The target is a DUF86 domain-containing protein from Candidatus Muproteobacteria. The site is a helical face, rich in acidic residues and interspersed with nonpolar ones, together with its neighbouring loops.

Target sequence: MYQPKTTEDYLELVDQAIFEVQDLVRCAEEEDDGIVEFAAQLPVYRELAEALQTLRAEVAAGTHKFGDKQDLPFMHLVRQWRSRIPFHVLLGALNTAHKEGF

The binder is a nanobody, numbered sequentially along its chain.

Starting sequence: QVQLAESGGGLVQAGGSLRLSCAASGRAYRISSMGWFRQAPGKERDFVAGITWKDGNTYYADSVKGRFTITRDNYKNTLYLQMDSLKPEDTAVYYCKGLVKDKKKGEFYDVWGQGTLVTVSS

Computed backbone of the complex, before any changes:
Amino acid sequence: MYQPKTTEDYLELVDQAIFEVQDLVRCAEEEDDGIVEFAAQLPVYRELAEALQTLRAEVAAGTHKFGDKQDLPFMHLVRQWRSRIPFHVLLGALNTAHKEGF
Amino acid sequence: QVQLAESGGGLVQAGGSLRLSCAASGRAYRISSMGWFRQAPGKERDFVAGITWKDGNTYYADSVKGRFTITRDNYKNTLYLQMDSLKPEDTAVYYCKGLVKDKKKGEFYDVWGQGTLVTVSS
Repeated sequence: MYQPKTTEDYLELVDQAIFEVQDLVRCAEEEDDGIVEFAAQLPVYRELAEALQTLRAEVAAGTHKFGDKQDLPFMHLVRQWRSRIPFHVLLGALNTAHKEGF
Repeated sequence: QVQLAESGGGLVQAGGSLRLSCAASGRAYRISSMGWFRQAPGKERDFVAGITWKDGNTYYADSVKGRFTITRDNYKNTLYLQMDSLKPEDTAVYYCKGLVKDKKKGEFYDVWGQGTLVTVSS
């Protein structure tokens, strides 16, 4: 599904992921009326958002290393919290393209 | 329980304008955000624009920045996409997506509309 062929394609996918996670952060913040399950998820979403913004900055600056065999830093969150992240397939695709390059 | 219906697609000449609508029905008050995606023939579905419902923050794909504007009407539970300066490469089926809260499970899930076709002729 997601198969970026250029750095510009990759940056657009990162922007989509940032939109999705920032939306989850805001939705979870709206539910802070003591709903315990959203409170538990909020730190995860904030960490993911920060990692994606760091990734975006590196890719936009041309300093991100594609073809790296190591996973992107946020992949441990994706694996642990897959059922709570509706767009986890997009995040997996960002990781695959990061590791394989273009 | 949440249903999305797109409308406003059609045939338009290059340089023209079109306005898409996405009406939310059912338990629409559970929608947290909405966005537009598109799928051109033989291509994958791509992000176009999104808006967070509470703060109104907007996001755009680079290919549409400055030409497309996403807006919402909270009273009608309706999302709009104003498309100006249309190009043949904007030809696609446009999909509305909503992020919905499941407060019982503490989860979020996506709801998609059926799509509306936009054809931009040269």

All structures and binding outcomes here are computed, not measured. Each variant carries replacements in the template, the best binder so far.

## Variant 1

Q: Does predicted binding survive F108M and D110I intact?

A: Yes, and it improves greatly. The starting design has no reliable placement, but now, in CDR3, M108 settles against target L24, C27, A28, F38 and Y45, and I110 against target P86. Flexible methionine and nonpolar isoleucine plausibly suit this greasy surface, though neither is tested alone. This becomes the template.

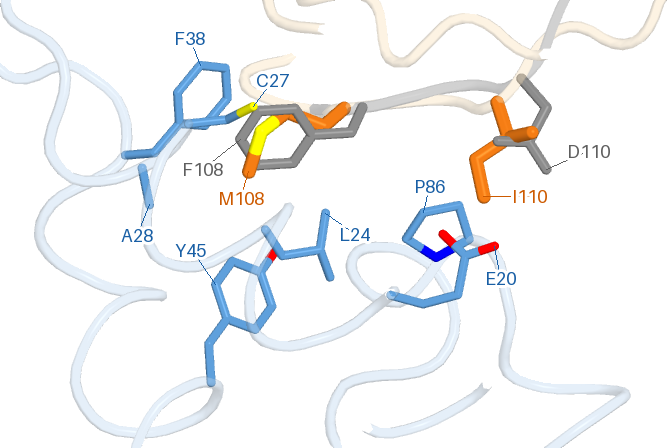
F108M and D110I near target L24, F38, Y45 and P86, with old side chains gray, new ones orange and target residues blue. The close-ups each come from a single predicted structure, whose polar contacts are dashed; the text follows the consensus of the predictions, so the two can differ.

## Variant 2

Q: Would S32D, Y59R and G106R be a gain or a loss for predicted binding?

A: A large loss, with no dependable pose. In the template, CDR1's S32 touches target C27 and hydrogen-bonds to target E30, CDR2's Y59 lies against target R26, and G106's backbone bonds to target Q41. D32 and R59 may each face a like charge.

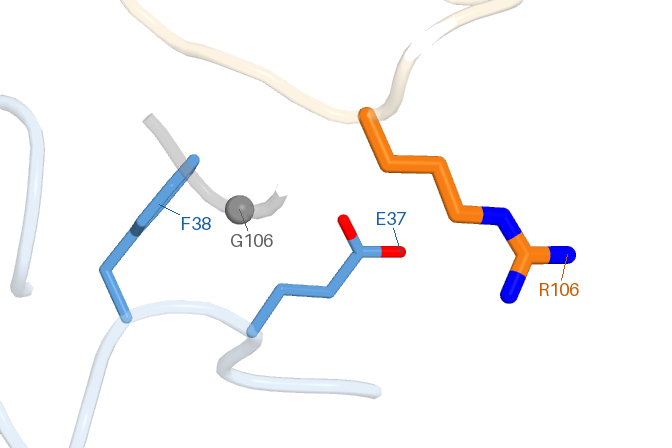
G106R overlaid on the template's pose, near target E37 and F38.

## Variant 3

Q: What is the expected effect of K97H, K105R and G106S, all in CDR3?

A: They are expected to enhance binding. K97's salt bridges to target E20 and D23 give way to H97 packing and hydrogen-bonding with E20. S106's backbone bonds to target R84, where G106's reached target Q41. K105 grazed R84, while R105 has no lasting partner. The pose shifts, so the gain may reflect overall fit. All three carry forward.

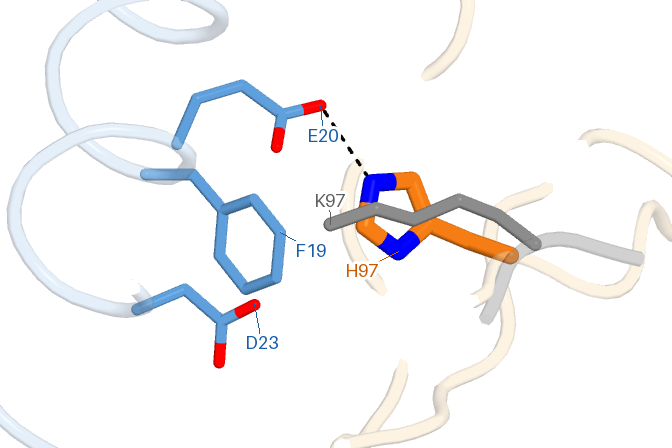
K97H beside target F19, E20 and D23.

## Variant 4

Q: True or false: T52D and W53Y would cost the binder some predicted binding.

A: True, a great deal, and the pose becomes uncertain. In CDR2, T52 hydrogen-bonds to target E30, which W53 only brushes. Aspartate would swap a hydrogen-bond donor for a charge that probably repels that glutamate.

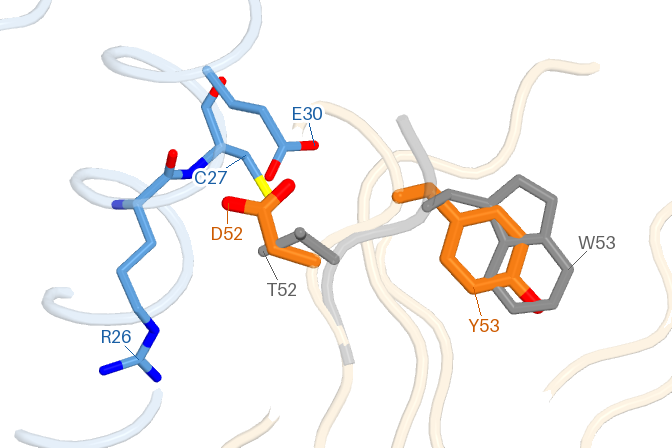
T52D and W53Y overlaid on the template's pose, near target R26, C27 and E30.

## Variant 5

Q: Is the G56P, Y59W, H97Y variant predicted to bind more tightly than the template?

A: No, far less tightly, with no reliable placement. The template's G56 skims target E30, Y59 rests on target R26 and H97 bonds to target E20. Proline may strain CDR2, or the larger rings may crowd their neighbours.

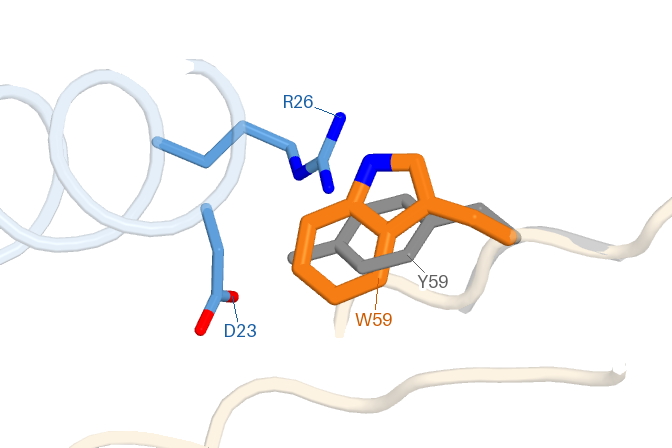
Y59W overlaid on the template's pose, beside target D23 and R26.

## Variant 6

Q: Are S32E, S106T and Y109V likely to hurt the modelled interaction?

A: Yes, badly, and no convincing pose remains. The template's S32 touches target C27 and bonds to target E31, S106's backbone bonds to target R84, and Y109 grazes target P86. As in variant 2, an acid at binder position 32 may be repelled by nearby glutamates.

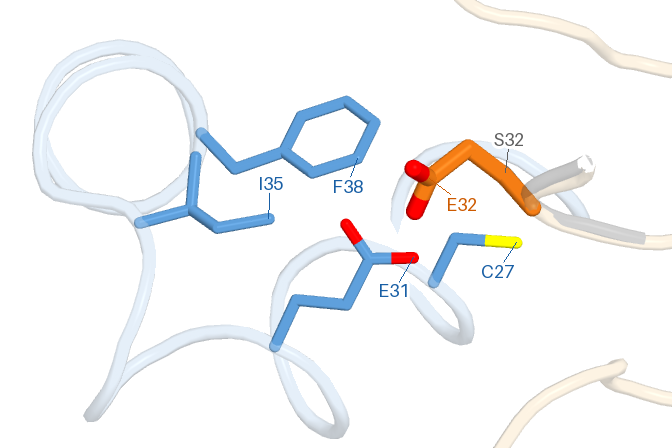
S32E overlaid on the template's pose, near target C27, E31 and F38.

## Variant 7

Q: Does predicted binding hold up under Y29D and W53F?

A: Yes, and it improves. CDR1 position 29 has no stable target contact before or after, and F53 gives up W53's faint touch on target E30, so direct contacts do not explain the gain. The pose shifts: binder F37 meets target Q16, L99 meets target D23, and K54 bonds to target E31's backbone, while S32 and T52 lose hydrogen bonds. This is the new template.

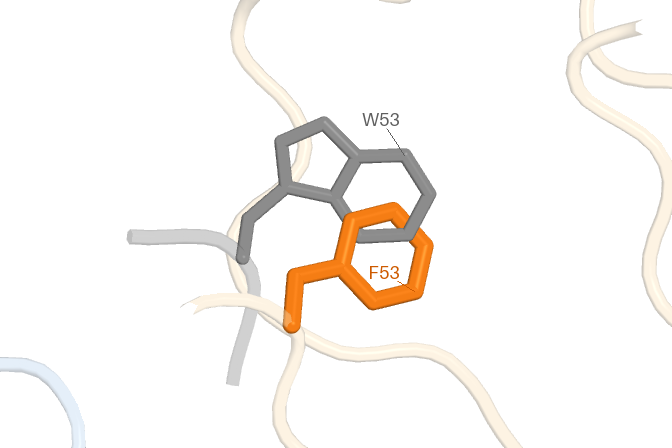
W53F, with no target residue close enough to draw.

## Variant 8

Q: Would D102I, S106K and I110P mean a predicted gain or loss?

A: A large loss. K106 keeps the backbone bonds to target Q41 and R84 and adds packing on target E37, while I102 loses D102's slight touch on target F38. P110 retains target P86 but loses target F87, and binder H97 stops packing on target E20. The reduced nonpolar cover may matter.

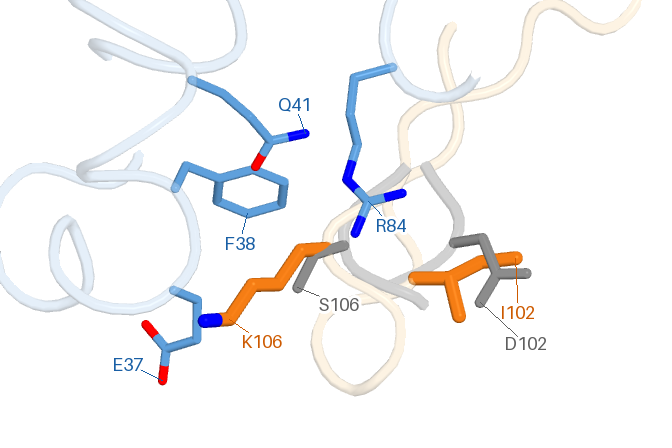
S106K and D102I near target E37, F38, Q41 and R84.

## Variant 9

Q: How are K103Y and E107L expected to affect binding?

A: They should diminish it sharply, and the placement becomes unreliable. In the template's CDR3, K103 forms a salt bridge with target D32, and E107 with target R84. Neutral side chains can make neither, which probably explains the loss.

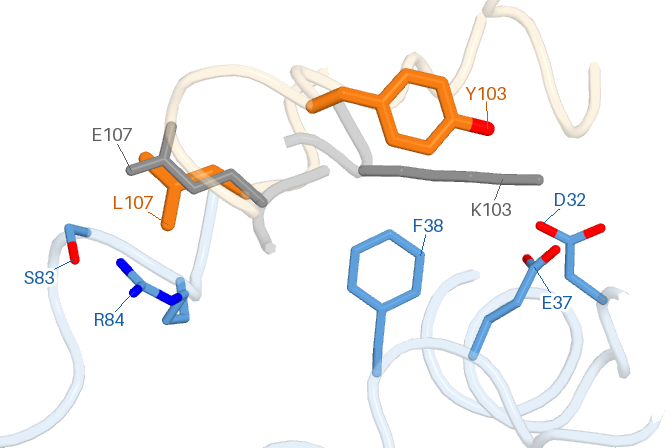
E107L and K103Y overlaid on the template's pose, near target D32 and R84.

## Variant 10

Q: True or false: R105P and I110L would weaken predicted binding.

A: True, severely. R105 hardly reaches target R84, whereas P105 presses against target E37, F38, Q41 and R84. Like I110, L110 covers target P86 and F87. But the pose shifts, and binder K54, K101 and K103 lose polar links to the target. Proline may reshape CDR3 at their expense.

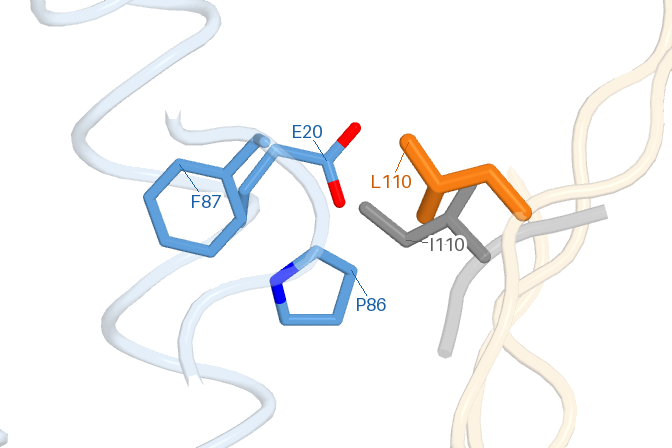
I110L beside target E20, P86 and F87.

## Variant 11

Q: Does the K54R, Y59W, Y109M variant bind more tightly in the prediction?

A: No, less tightly. R54 stays against target E30 but trades K54's bond to target E31's backbone for a salt bridge with target D33. W59 keeps target R26 and adds target F19, and M109, like Y109, just brushes target P86. Binder E107 loses its bridge to target R84, which may outweigh these additions.

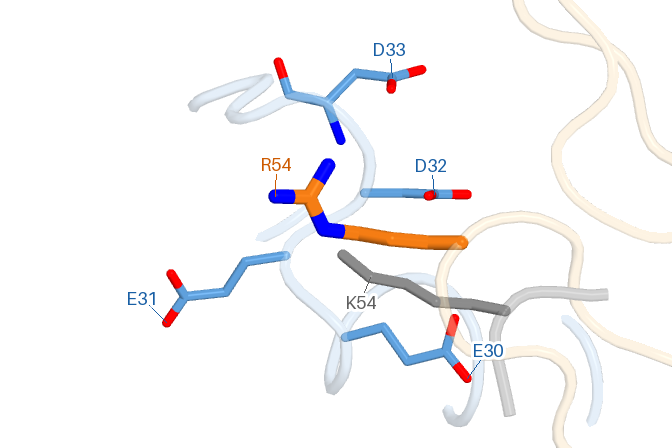
K54R beside target E30, E31, D32 and D33.

## Variant 12

Q: Are Y59D, L99F and D102G likely to harm the predicted interaction?

A: Yes, and the binder adopts a different pose. D59 leaves target R26 for a salt bridge with target R82, and G102 loses the light touch on target F38. L99 lay against target D23, L24 and C27, but F99 sits on target F38 and S83 through P86. The ring may be too bulky for leucine's place.

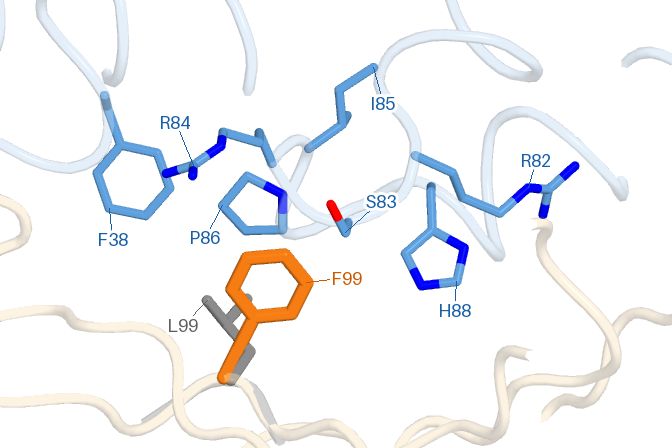
L99F, with the old binder overlaid on the new pose, near target F38, R84 and P86.

## Variant 13

Q: Does modelled binding come through T52K and K101Q intact?

A: No, it weakens greatly, with no trustworthy pose. T52 only skims target R26, C27 and E30. K101 packs against target C27 and F38, bonds to C27's backbone and forms a salt bridge with E30. Glutamine lacks that charge, and K52 may be repelled by R26.

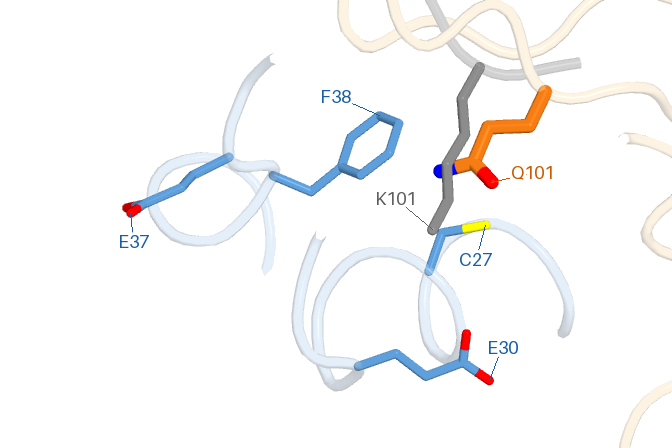
K101Q overlaid near target C27, E30, E37 and F38.

## Variant 14

Q: Would S33D and Y59L be a gain or a loss for computed binding?

A: A large loss. CDR1's S33 hydrogen-bonds to target D23, and D33 puts a like charge there, although it also pairs with target R26. L59 loses tyrosine's contact with R26. Repulsion and lost packing may both contribute.

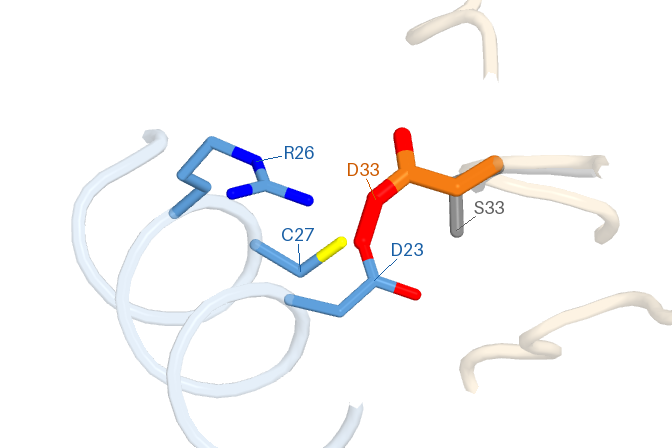
S33D beside target D23, R26 and C27.

## Variant 15

Q: What effect is expected from S32G and L99D?

A: Much weaker binding, with no dependable placement. Glycine removes the side chain at a position touching target C27. Aspartate puts a charge where leucine covered target L24 and C27, next to target D23, which is probably costly.

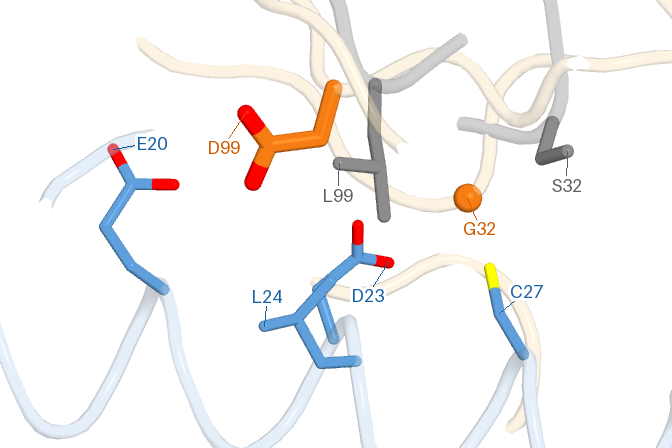
L99D and S32G overlaid on the template's pose, near target D23, L24 and C27.

## Variant 16

Q: True or false: K101V and D102N would reduce predicted binding.

A: True, by a wide margin. V101 keeps target F38 but loses lysine's links to target C27 and E30, and N102 no longer brushes F38. The pose shifts, and binder K43 loses its salt bridge to target E12. Together with variant 13, this suggests that lysine's reach and charge matter.

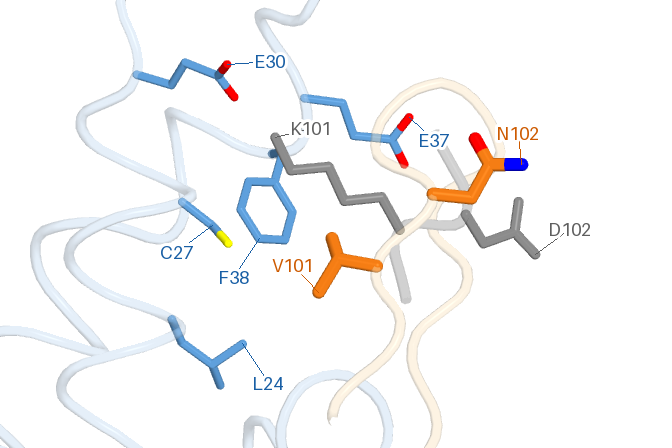
K101V and D102N near target C27, E30 and F38.

## The resulting design

Variant 7 is the best overall, with a confidently modelled interface and far better predicted binding than the start. It carries Y29D, W53F, K97H, K105R, G106S, F108M and D110I.

Final sequence: QVQLAESGGGLVQAGGSLRLSCAASGRADRISSMGWFRQAPGKERDFVAGITFKDGNTYYADSVKGRFTITRDNYKNTLYLQMDSLKPEDTAVYYCHGLVKDKKRSEMYIVWGQGTLVTVSS

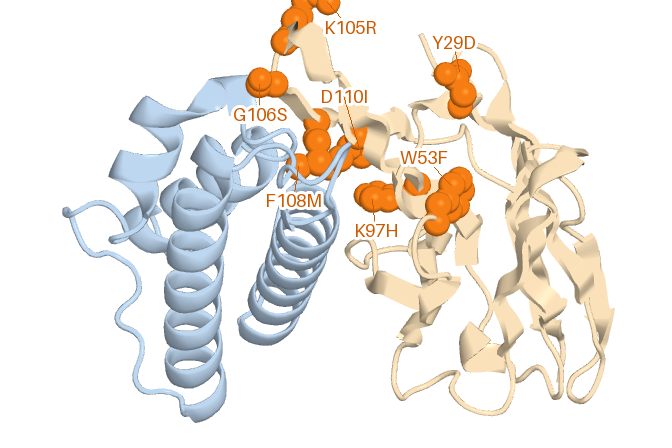
The final complex, with the target pale blue, the binder pale orange and side chains that differ from the start as orange spheres.

## What this target wants

Every variant combines replacements, so preferences at single positions are inferences. The predictions favor a nonpolar CDR3 core: M108 on the patch around target L24, F38 and Y45, L99 on target L24 and C27, and I110 on target P86 and F87.

Around that core they favor complementary charges, pairing binder K101, K103, E107 and K43 with target E30, D32, R84 and E12, respectively. Binder S33 and H97 hydrogen-bond to target D23 and E20, and S106's backbone to target Q41 and R84. Aromatic side chains complete the interface, with binder Y59 on target R26 and framework F37 and F47 on target F19.

The predictions argue against acids at binder positions 32, 33, 52 and 99, proline at 105 or 110, and neutral replacements for the salt-bridging CDR3 residues. New local contacts are no guarantee of improvement when established ones are lost elsewhere.